Student: The target is the N-terminal SAM-like domain of a phage integrase from Eubacteriales, with this sequence: MYLEDLYSEFLEYMKSEKDASKLTIEAYKRDFNISLDFLAINKIEPNLSNMRTPIIRKYIYYMNSVKKYTSTTLCRRINSLRSFFKFVLSQEYIDKNPMNPITTP

The starting binder is a nanobody: QVQLQESGGGLVQAGGSLRLSCAASGISISGRTLAWYRQTPGKQRERIAIITRTGEIDYVDSVKGRFTISRDDAKNTMYLQMNSLIPEDTAVYYCNLQYRGVGYAADFWGRGTQVTVSS

The two are predicted to dock like this:
Amino acid sequence: MYLEDLYSEFLEYMKSEKDASKLTIEAYKRDFNISLDFLAINKIEPNLSNMRTPIIRKYIYYMNSVKKYTSTTLCRRINSLRSFFKFVLSQEYIDKNPMNPITTP
Amino acid sequence: QVQLQESGGGLVQAGGSLRLSCAASGISISGRTLAWYRQTPGKQRERIAIITRTGEIDYVDSVKGRFTISRDDAKNTMYLQMNSLIPEDTAVYYCNLQYRGVGYAADFWGRGTQVTVSS
């Protein structure tokens, strides 16, 4: 199950069920694209089974130490990722939320 | 039909330059991650440069500072500018497009173009 398919489903959920603004949807799309860049650069297939806690920690390190995003941007991107995995868990695509051990700075 | 076609390869003296092009048809490169690979006989294909959907670029150490990857989404074409060529750069060069989504996943490859660097 590829992340781009799941993320399209998630954005439709955010639009229709959560009444997310256009600005929120566009921000989530940008956040998702950065995560895909990280996966591609590191030769990680962008599928759900690869999105485990150790990979997510490496992605957060990439954003913080390689891209050097501001604290505000880093926190926002971590939070959009939490929203995505909350959705994925609620749809029963996964048994356990890989974001649970992750602390937002 | 998705096709990728490389051009610009050939024979060049050490210290010289070449510019490779990869023209895509049957798919838009916009929003896609693209890469250049090369292969010498008896070895696995090696990714040497990547340009992501957001324009992030990475190179292997052996080509950093000498090679430049770029993309022109309007022309549906990716480029590799290769400067200060050395005989170790002799290989078949392949372009790659990653497609990951909509119930389908594939890597699309060009046929390859030979680059030969003479000393």
């Amino acid at each position: 199950m590829y992340l781009e398919d799941l993320y399209s489903e998630f954005l439709e959920y955010m639009k229709s069920e959560k009444d997310a603004s256009k600005l929120t949807i566009e921000a989530y799309k940008r956040d998702f694209n950065i995560s895909l860049d990280f996966l591609a650069i590191n030769k990680i297939e962008p599928n759900l089974s690869n999105m485990r806690t150790p990979i997510i920690r490496k992605y957060i390190y990439y954003m913080n130490s390689v891209k050097k995003y501001t604290s505000t941007t880093l926190c926002r991107r971590i939070n959009s990722l939490r929203s995505f995995f909350k959705f994925v868990l609620s749809q029963e695509y996964i048994d356990k939320n890989p974001m649970n051990p992750i602390t937002t700075p | 039909q998705v096709q990728l076609q490389e051009s610009g390869g050939g024979l060049v003296q050490a210290g010289g330059s070449l510019r490779l092009s990869c023209a895509a048809s049957g798919i838009s490169i916009s929003g896609r991650t693209l890469a250049w690979y090369r292969q010498t006989p008896g070895k696995q294909r090696e990714r040497i440069a990547i340009i992501t959907r957001t324009g992030e670029i990475d190179y292997v150490d052996s080509v950093k500072g000498r090679f430049t990857i770029s993309r022109d989404d309007a022309k549906n074409t990716m480029y590799l500018q290769m400067n200060s060529l050395i005989p170790e750069d002799t290989a078949v060069y392949y372009c790659n497009l990653q497609y990951r989504g909509v119930g389908y996943a594939a890597d699309f490859w060009g046929r390859g173009t030979q680059v030969t660097v003479s000393s």

How does it sit?

Tutor: All structures and binding effects here are model predictions, not experimental findings. Numbering runs sequentially along each chain, with no antibody scheme.

CDR2 lies against a target helix. The binder's I50 covers A40 and I41, its T52 and T54 hydrogen-bond to D37, and its R53 and E56 form salt bridges with E4 and K67. In CDR3, R100 pairs with the target's E45 and rests against Y2 and P46, while the backbone of V102 and G103 bonds to target D5. Framework R47 bonds to the backbone of target A40 and I41.

Student: What does G101Y do in CDR3?

Tutor: Predicted affinity falls. Like the glycine, the tyrosine only grazes target E4 and D5, and the binder's R100 loses touch with target Y2. The ring may disturb this version of the loop while adding little.

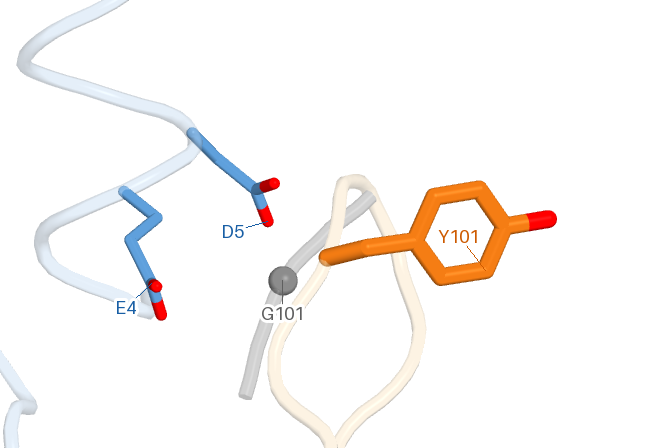
G101Y near target E4 and D5, with the old side chain gray, the new one orange and target residues blue. The close-ups each come from a single predicted structure, whose polar contacts are dashed; the description keeps to bonds found in a majority of the models.

Student: And T33Y with R100S?

Tutor: The pair is predicted to be harmful. In CDR1, Y33 reaches target L36, D37 and A40 and hydrogen-bonds to D37. But serine gives up R100's salt bridge to target E45, and the binder's R53 leaves N33 and L36. The losses seem to outweigh the gains.

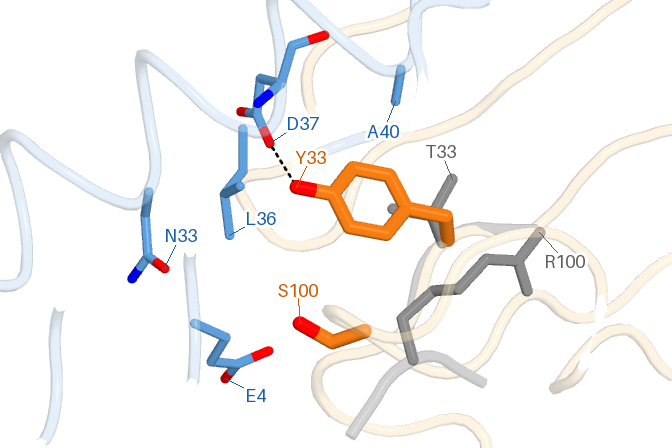
T33Y and R100S with target E4, N33, L36, D37 and A40, the old binder overlaid on the new pose.

Student: What about Q98G?

Tutor: It lowers predicted affinity. Q98 hardly meets target A40, yet without it the binder's R100 loses Y2 and E45, and its D58 loses I41. The glutamine may help hold CDR3 in shape, which a flexible glycine would do poorly.

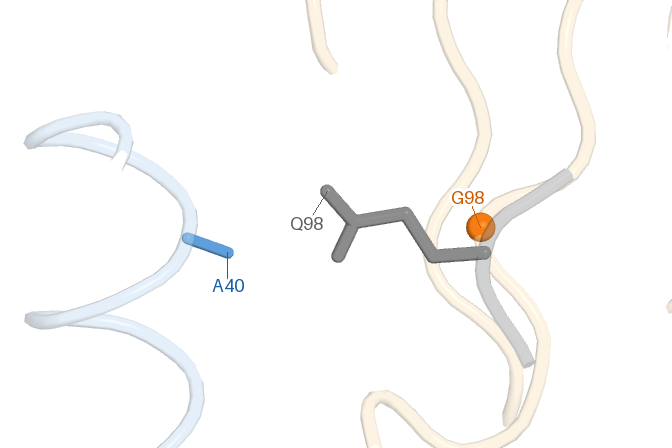
Q98G beside target A40.

Student: Suppose we combine T54Y and R100H.

Tutor: Predicted affinity falls sharply, and no reliable binding arrangement emerges. T54 bonded to target D37 and R100 to E45. Tyrosine is much bulkier than threonine, and histidine is shorter than arginine and mostly neutral, so either could be responsible.

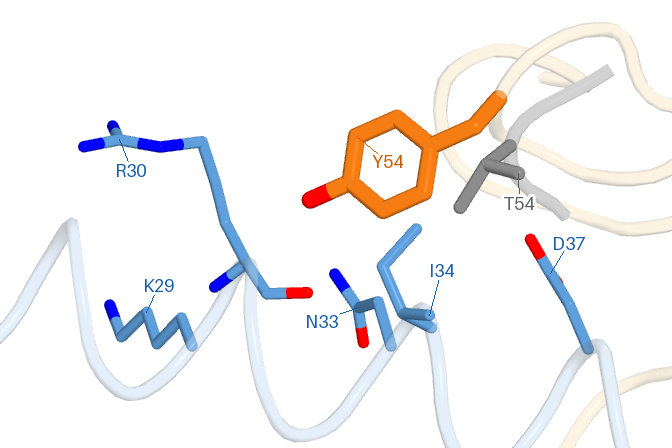
T54Y with target K29, R30, N33, I34 and D37.

Student: How does I57T fare?

Tutor: It is predicted to be helpful and becomes the best design so far. Neither residue at this CDR2 position keeps in touch with the target, so the contacts don't explain the gain.

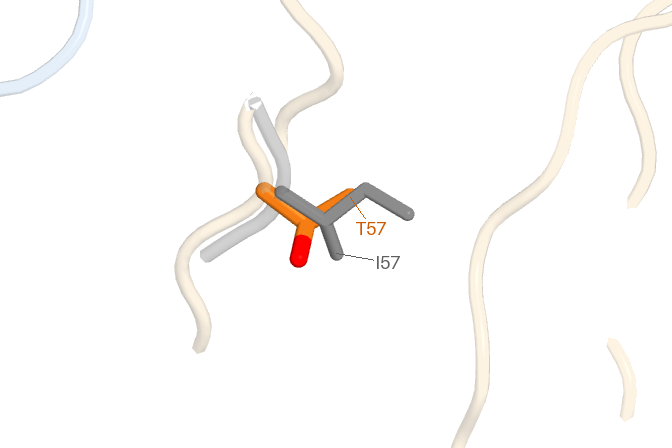
I57T, with no target residue close enough to draw.

Student: Keeping T57, what if we add T33P and V102T?

Tutor: Predicted affinity rises, and both mutations are kept. P33 rests against target A40, as the threonine did. T102 retains valine's backbone bond to target D5 and adds a side-chain hydrogen bond and close contact, although the binder's G103 lets go of D5. A hydroxyl suits that carboxylate, but the proline may contribute too.

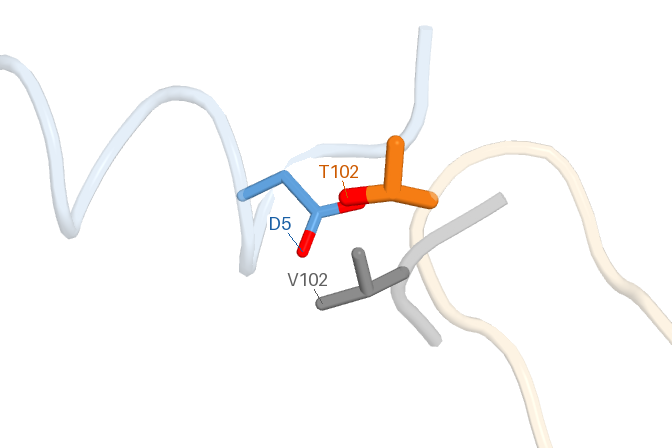
V102T at target D5, the old binder overlaid on the new pose.

Student: What comes of T54I with E56D?

Tutor: A large drop in predicted affinity. Isoleucine has no hydroxyl to offer target D37 and only brushes the helix. D56 still pairs with target K67 but now lies near the negative D37. A lost bond and added repulsion could both matter.

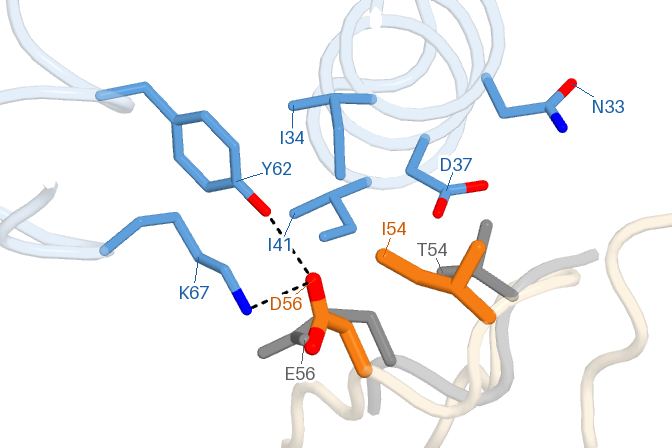
T54I and E56D with target N33, I34, D37, I41, Y62 and K67.

Student: And I50R, E56M and R100N together?

Tutor: They are predicted to be very harmful, leaving the placement uncertain. Arginine puts a charge where I50 covered the target's nonpolar A40 and I41, and the other mutations remove the charges that paired with target K67 and E45. The blame can't be divided.

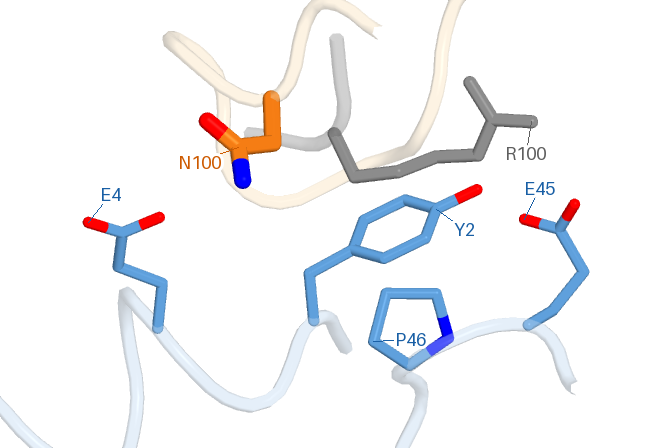
R100N with target Y2, E4, E45 and P46, the variant overlaid on the earlier pose.

Student: What happens with R53L, D58Y and G101L?

Tutor: Predicted affinity falls steeply, and the binder shifts. L53 touches target N33 and D37 but cannot make arginine's salt bridge to E4. Y58 stays against target I41, and L101 only skims E4. New hydrogen bonds form, including to target Y62 and K67, but apparently cannot offset the losses, among them the binder's T52 bond to D37 and I50 contact with I41.

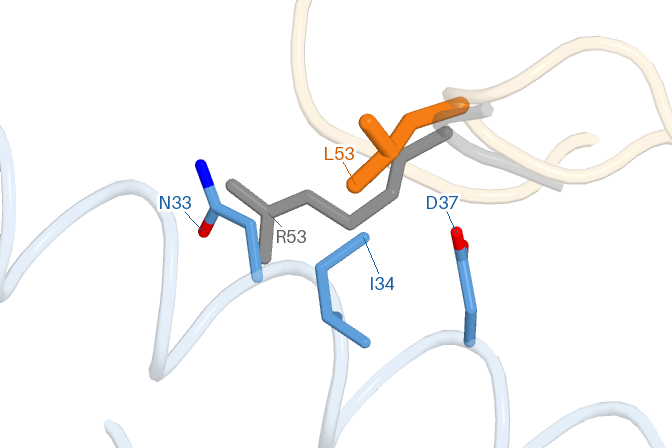
R53L with target N33, I34 and D37, the old binder overlaid on the new pose.

Student: Does S30I in CDR1 matter?

Tutor: It is predicted to be harmless but brings no gain, so S30 stays. Neither side chain engages the target, which fits the lack of change.

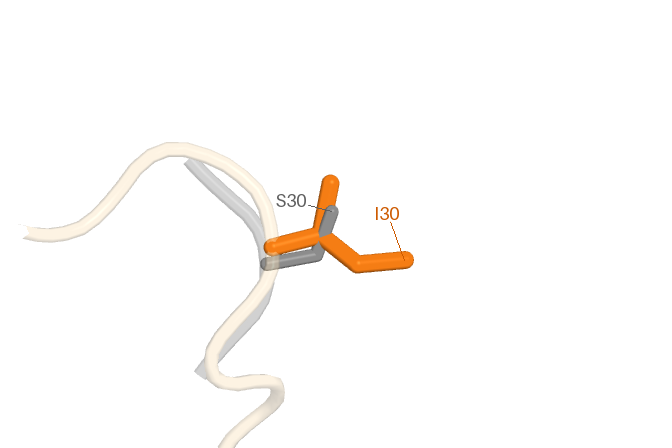
S30I, with no target residue within drawing distance.

Student: How about T54V, R100D and G101L?

Tutor: Predicted affinity plunges, and the complex has no dependable geometry. Valine mimics threonine's shape without the hydroxyl that bonded to target D37, and aspartate puts a negative charge where R100 paired with target E45. Both are plausible causes, while the part played by L101 is unclear.

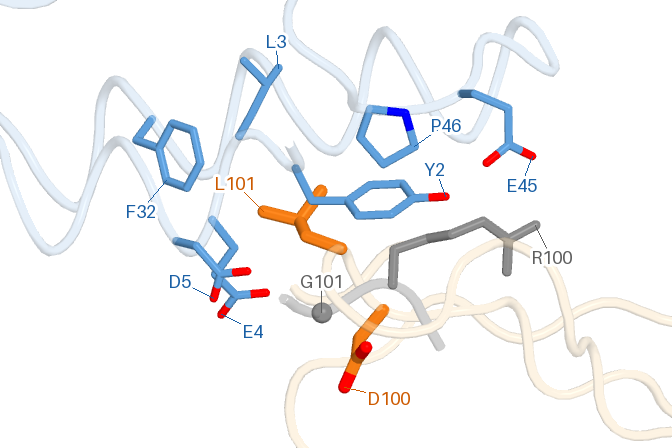
R100D and G101L with target Y2, E4, D5 and E45 among others, the variant overlaid on the earlier pose.

Student: What about R53E, R100V and Y104R?

Tutor: This variant is predicted to be very harmful, with no trustworthy placement. The binder loses the arginines that paired with target E4 and E45, and E53 might repel E4. The new arginine, at a position that made no lasting contact, doesn't rescue it.

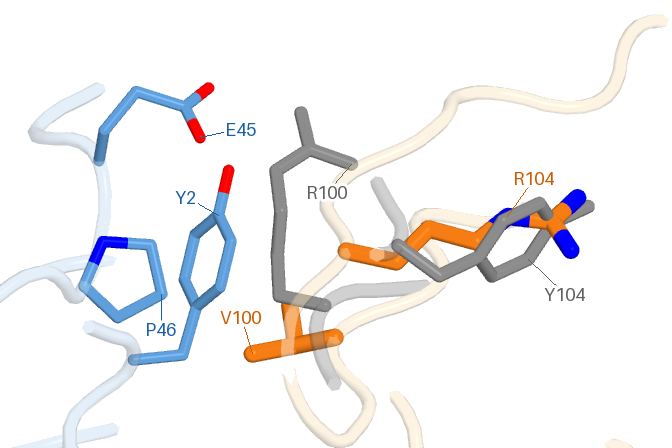
R100V and Y104R with target Y2, E45 and P46, the variant overlaid on the earlier pose.

Student: And T54I, T102V and Y104F?

Tutor: Predicted affinity is far lower, and the binder moves. Each mutation removes a hydroxyl. I54 leaves target D37 for K67, V102 leaves D5 for Y7, S8, L11 and F32, and F104 grazes E4. The binder's R53 also trades E4 for D37. The threonines' hydrogen bonds may have helped fix the original position.

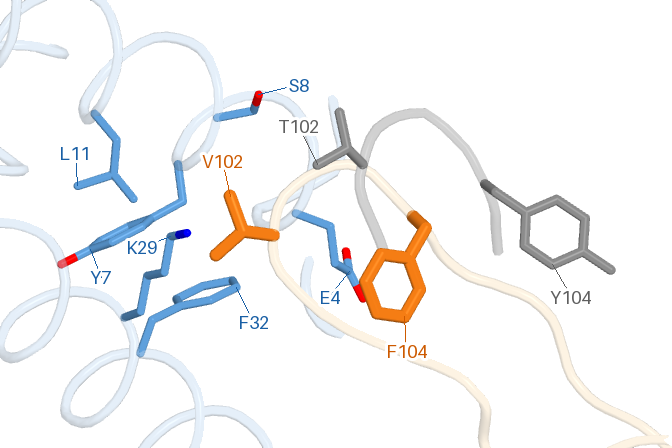
T102V and Y104F with target E4, Y7, S8, L11, K29 and F32, the old binder overlaid on the new pose.

Student: What do R32N, G101Y and G103S do together?

Tutor: They are predicted to be helpful, and all carry forward into the best design so far. Y101 now lies against target E4, and the binder's T102 gains a bond to the backbone of target Y2. N32 drops arginine's faint contact with E4, and S103 stays clear of the target. G101Y alone was unfavorable in the starting design, so its effect may depend on its neighbors, or the other mutations may supply the gain.

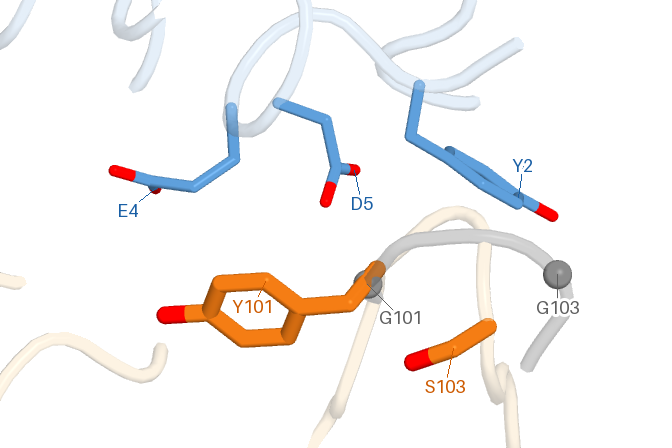
G101Y and G103S near target Y2, E4 and D5.

Student: From there, what of T54E with T102S?

Tutor: Predicted affinity falls. E54 gains a salt bridge to target R30 and a bond to N33, but gives up the bond to D37 and puts like charges side by side. The binder's R53 also loses its bond to N33. S102 holds target D5 but releases the Y2 backbone. The new contacts seem a poor trade.

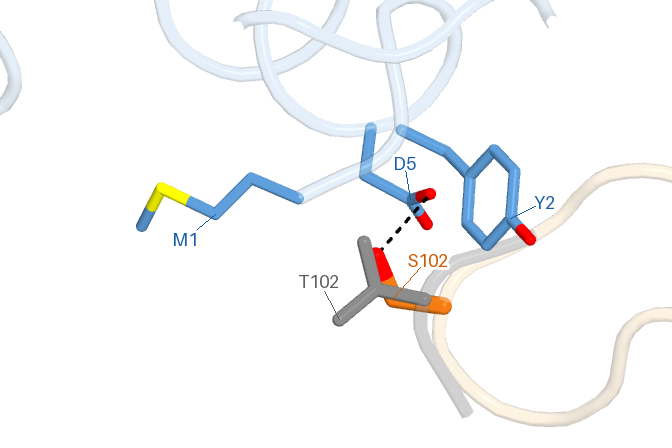
T102S with target M1, Y2 and D5.

Student: And R53F, R100K and T102H?

Tutor: The set is predicted to be very harmful. F53 still covers target N33 and L36 but lacks the salt bridge to E4 and the bond to N33. K100 pairs with target E45 yet loses Y2, and H102 keeps only a hydrogen bond to D5. Each preserves part of the old role, which apparently is not enough.

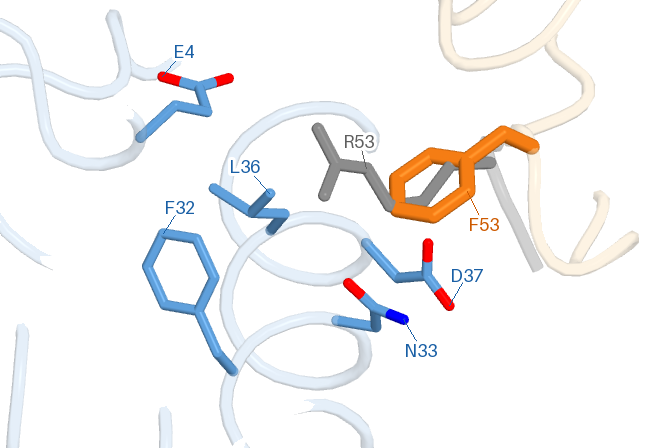
R53F with target E4, F32, N33, L36 and D37.

Student: How do T54N, Y101L and T102W fare?

Tutor: Predicted affinity drops a long way. N54 still bonds to target D37, and L101 still touches E4. W102 keeps the backbone bond to target D5 but loses the side-chain bond and the link to Y2. That makes the bulky tryptophan a suspect, though the binder's R53 and E56 also lose contact with N33 and K67, respectively.

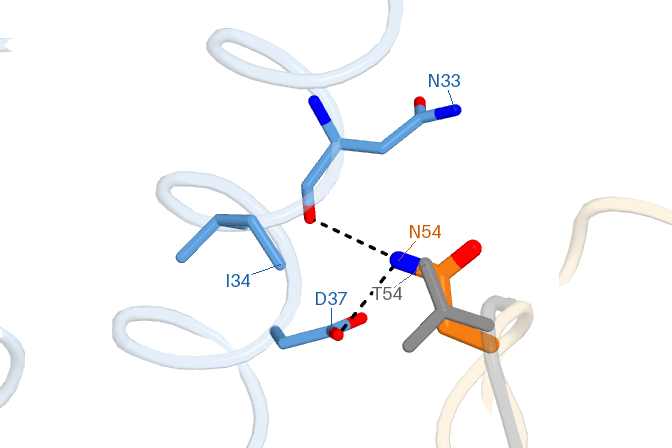
T54N with target N33, I34 and D37.

Student: What about Q98N with Y101L?

Tutor: Predicted affinity falls. Their own contacts hardly change: N98 skims target E45, and L101 lies against E4. However, the binder's T102 loses its hydrogen bonds to Y2 and D5, while its S103 backbone takes up D5. Either mutation could be reshaping the loop.

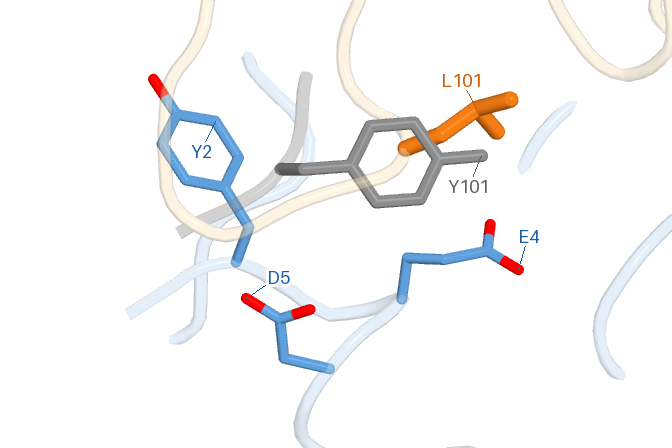
Y101L near target Y2, E4 and D5.

Student: And D58H with T102S?

Tutor: The pair is predicted to be harmless, with no real gain, and is not kept. H58 touches target I41 as aspartate did, and S102 reproduces threonine's bonds to Y2 and D5. Serine's apparent adequacy suggests that T54E drove the earlier decline when paired with T102S.

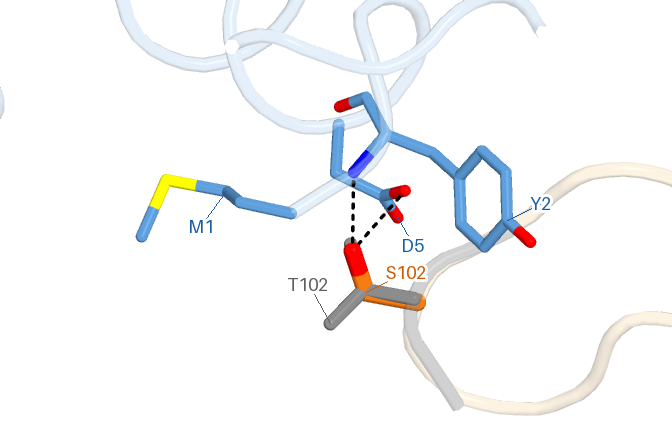
T102S beside target M1, Y2 and D5.

Student: Which design is best overall?

Tutor: The one carrying R32N, T33P, I57T, G101Y, T102 in place of valine, and G103S. Its predicted affinity is far above the starting design's, and its interface is modelled with confidence: QVQLQESGGGLVQAGGSLRLSCAASGISISGNPLAWYRQTPGKQRERIAIITRTGETDYVDSVKGRFTISRDDAKNTMYLQMNSLIPEDTAVYYCNLQYRYTSYAADFWGRGTQVTVSS

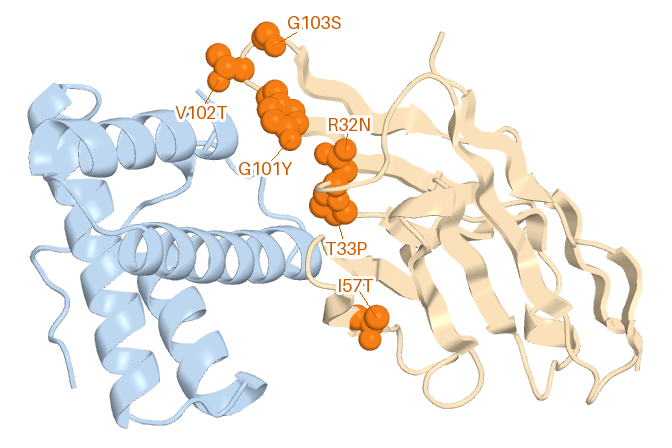
The final complex, with the target pale blue, the binder pale orange and side chains changed from the start as orange spheres.

Student: So what does this target want from a binder?

Tutor: The predictions favor hydrogen-bond donors and positive charges facing its acidic residues. That means threonines at binder positions 52 and 54 for D37, threonine or serine at 102 for D5 and the Y2 backbone, and arginines at 53 and 100 for E4 and E45. Around these, the binder's nonpolar I50 and P33 cover the target's A40 and I41 patch, its R47 bonds to the backbone there, and its E56 meets K67. Binder Q98 seems to support CDR3, and Y101 fits against E4 in the final loop.

They disfavor glycine at 98, bulky residues at 102, acidic side chains close to target D37, E4 or E45, and replacing T54, R53 or R100. Most of that evidence comes from combined mutations, so individual contributions remain uncertain, but extra contacts repeatedly fail to make up for disrupting this polar network.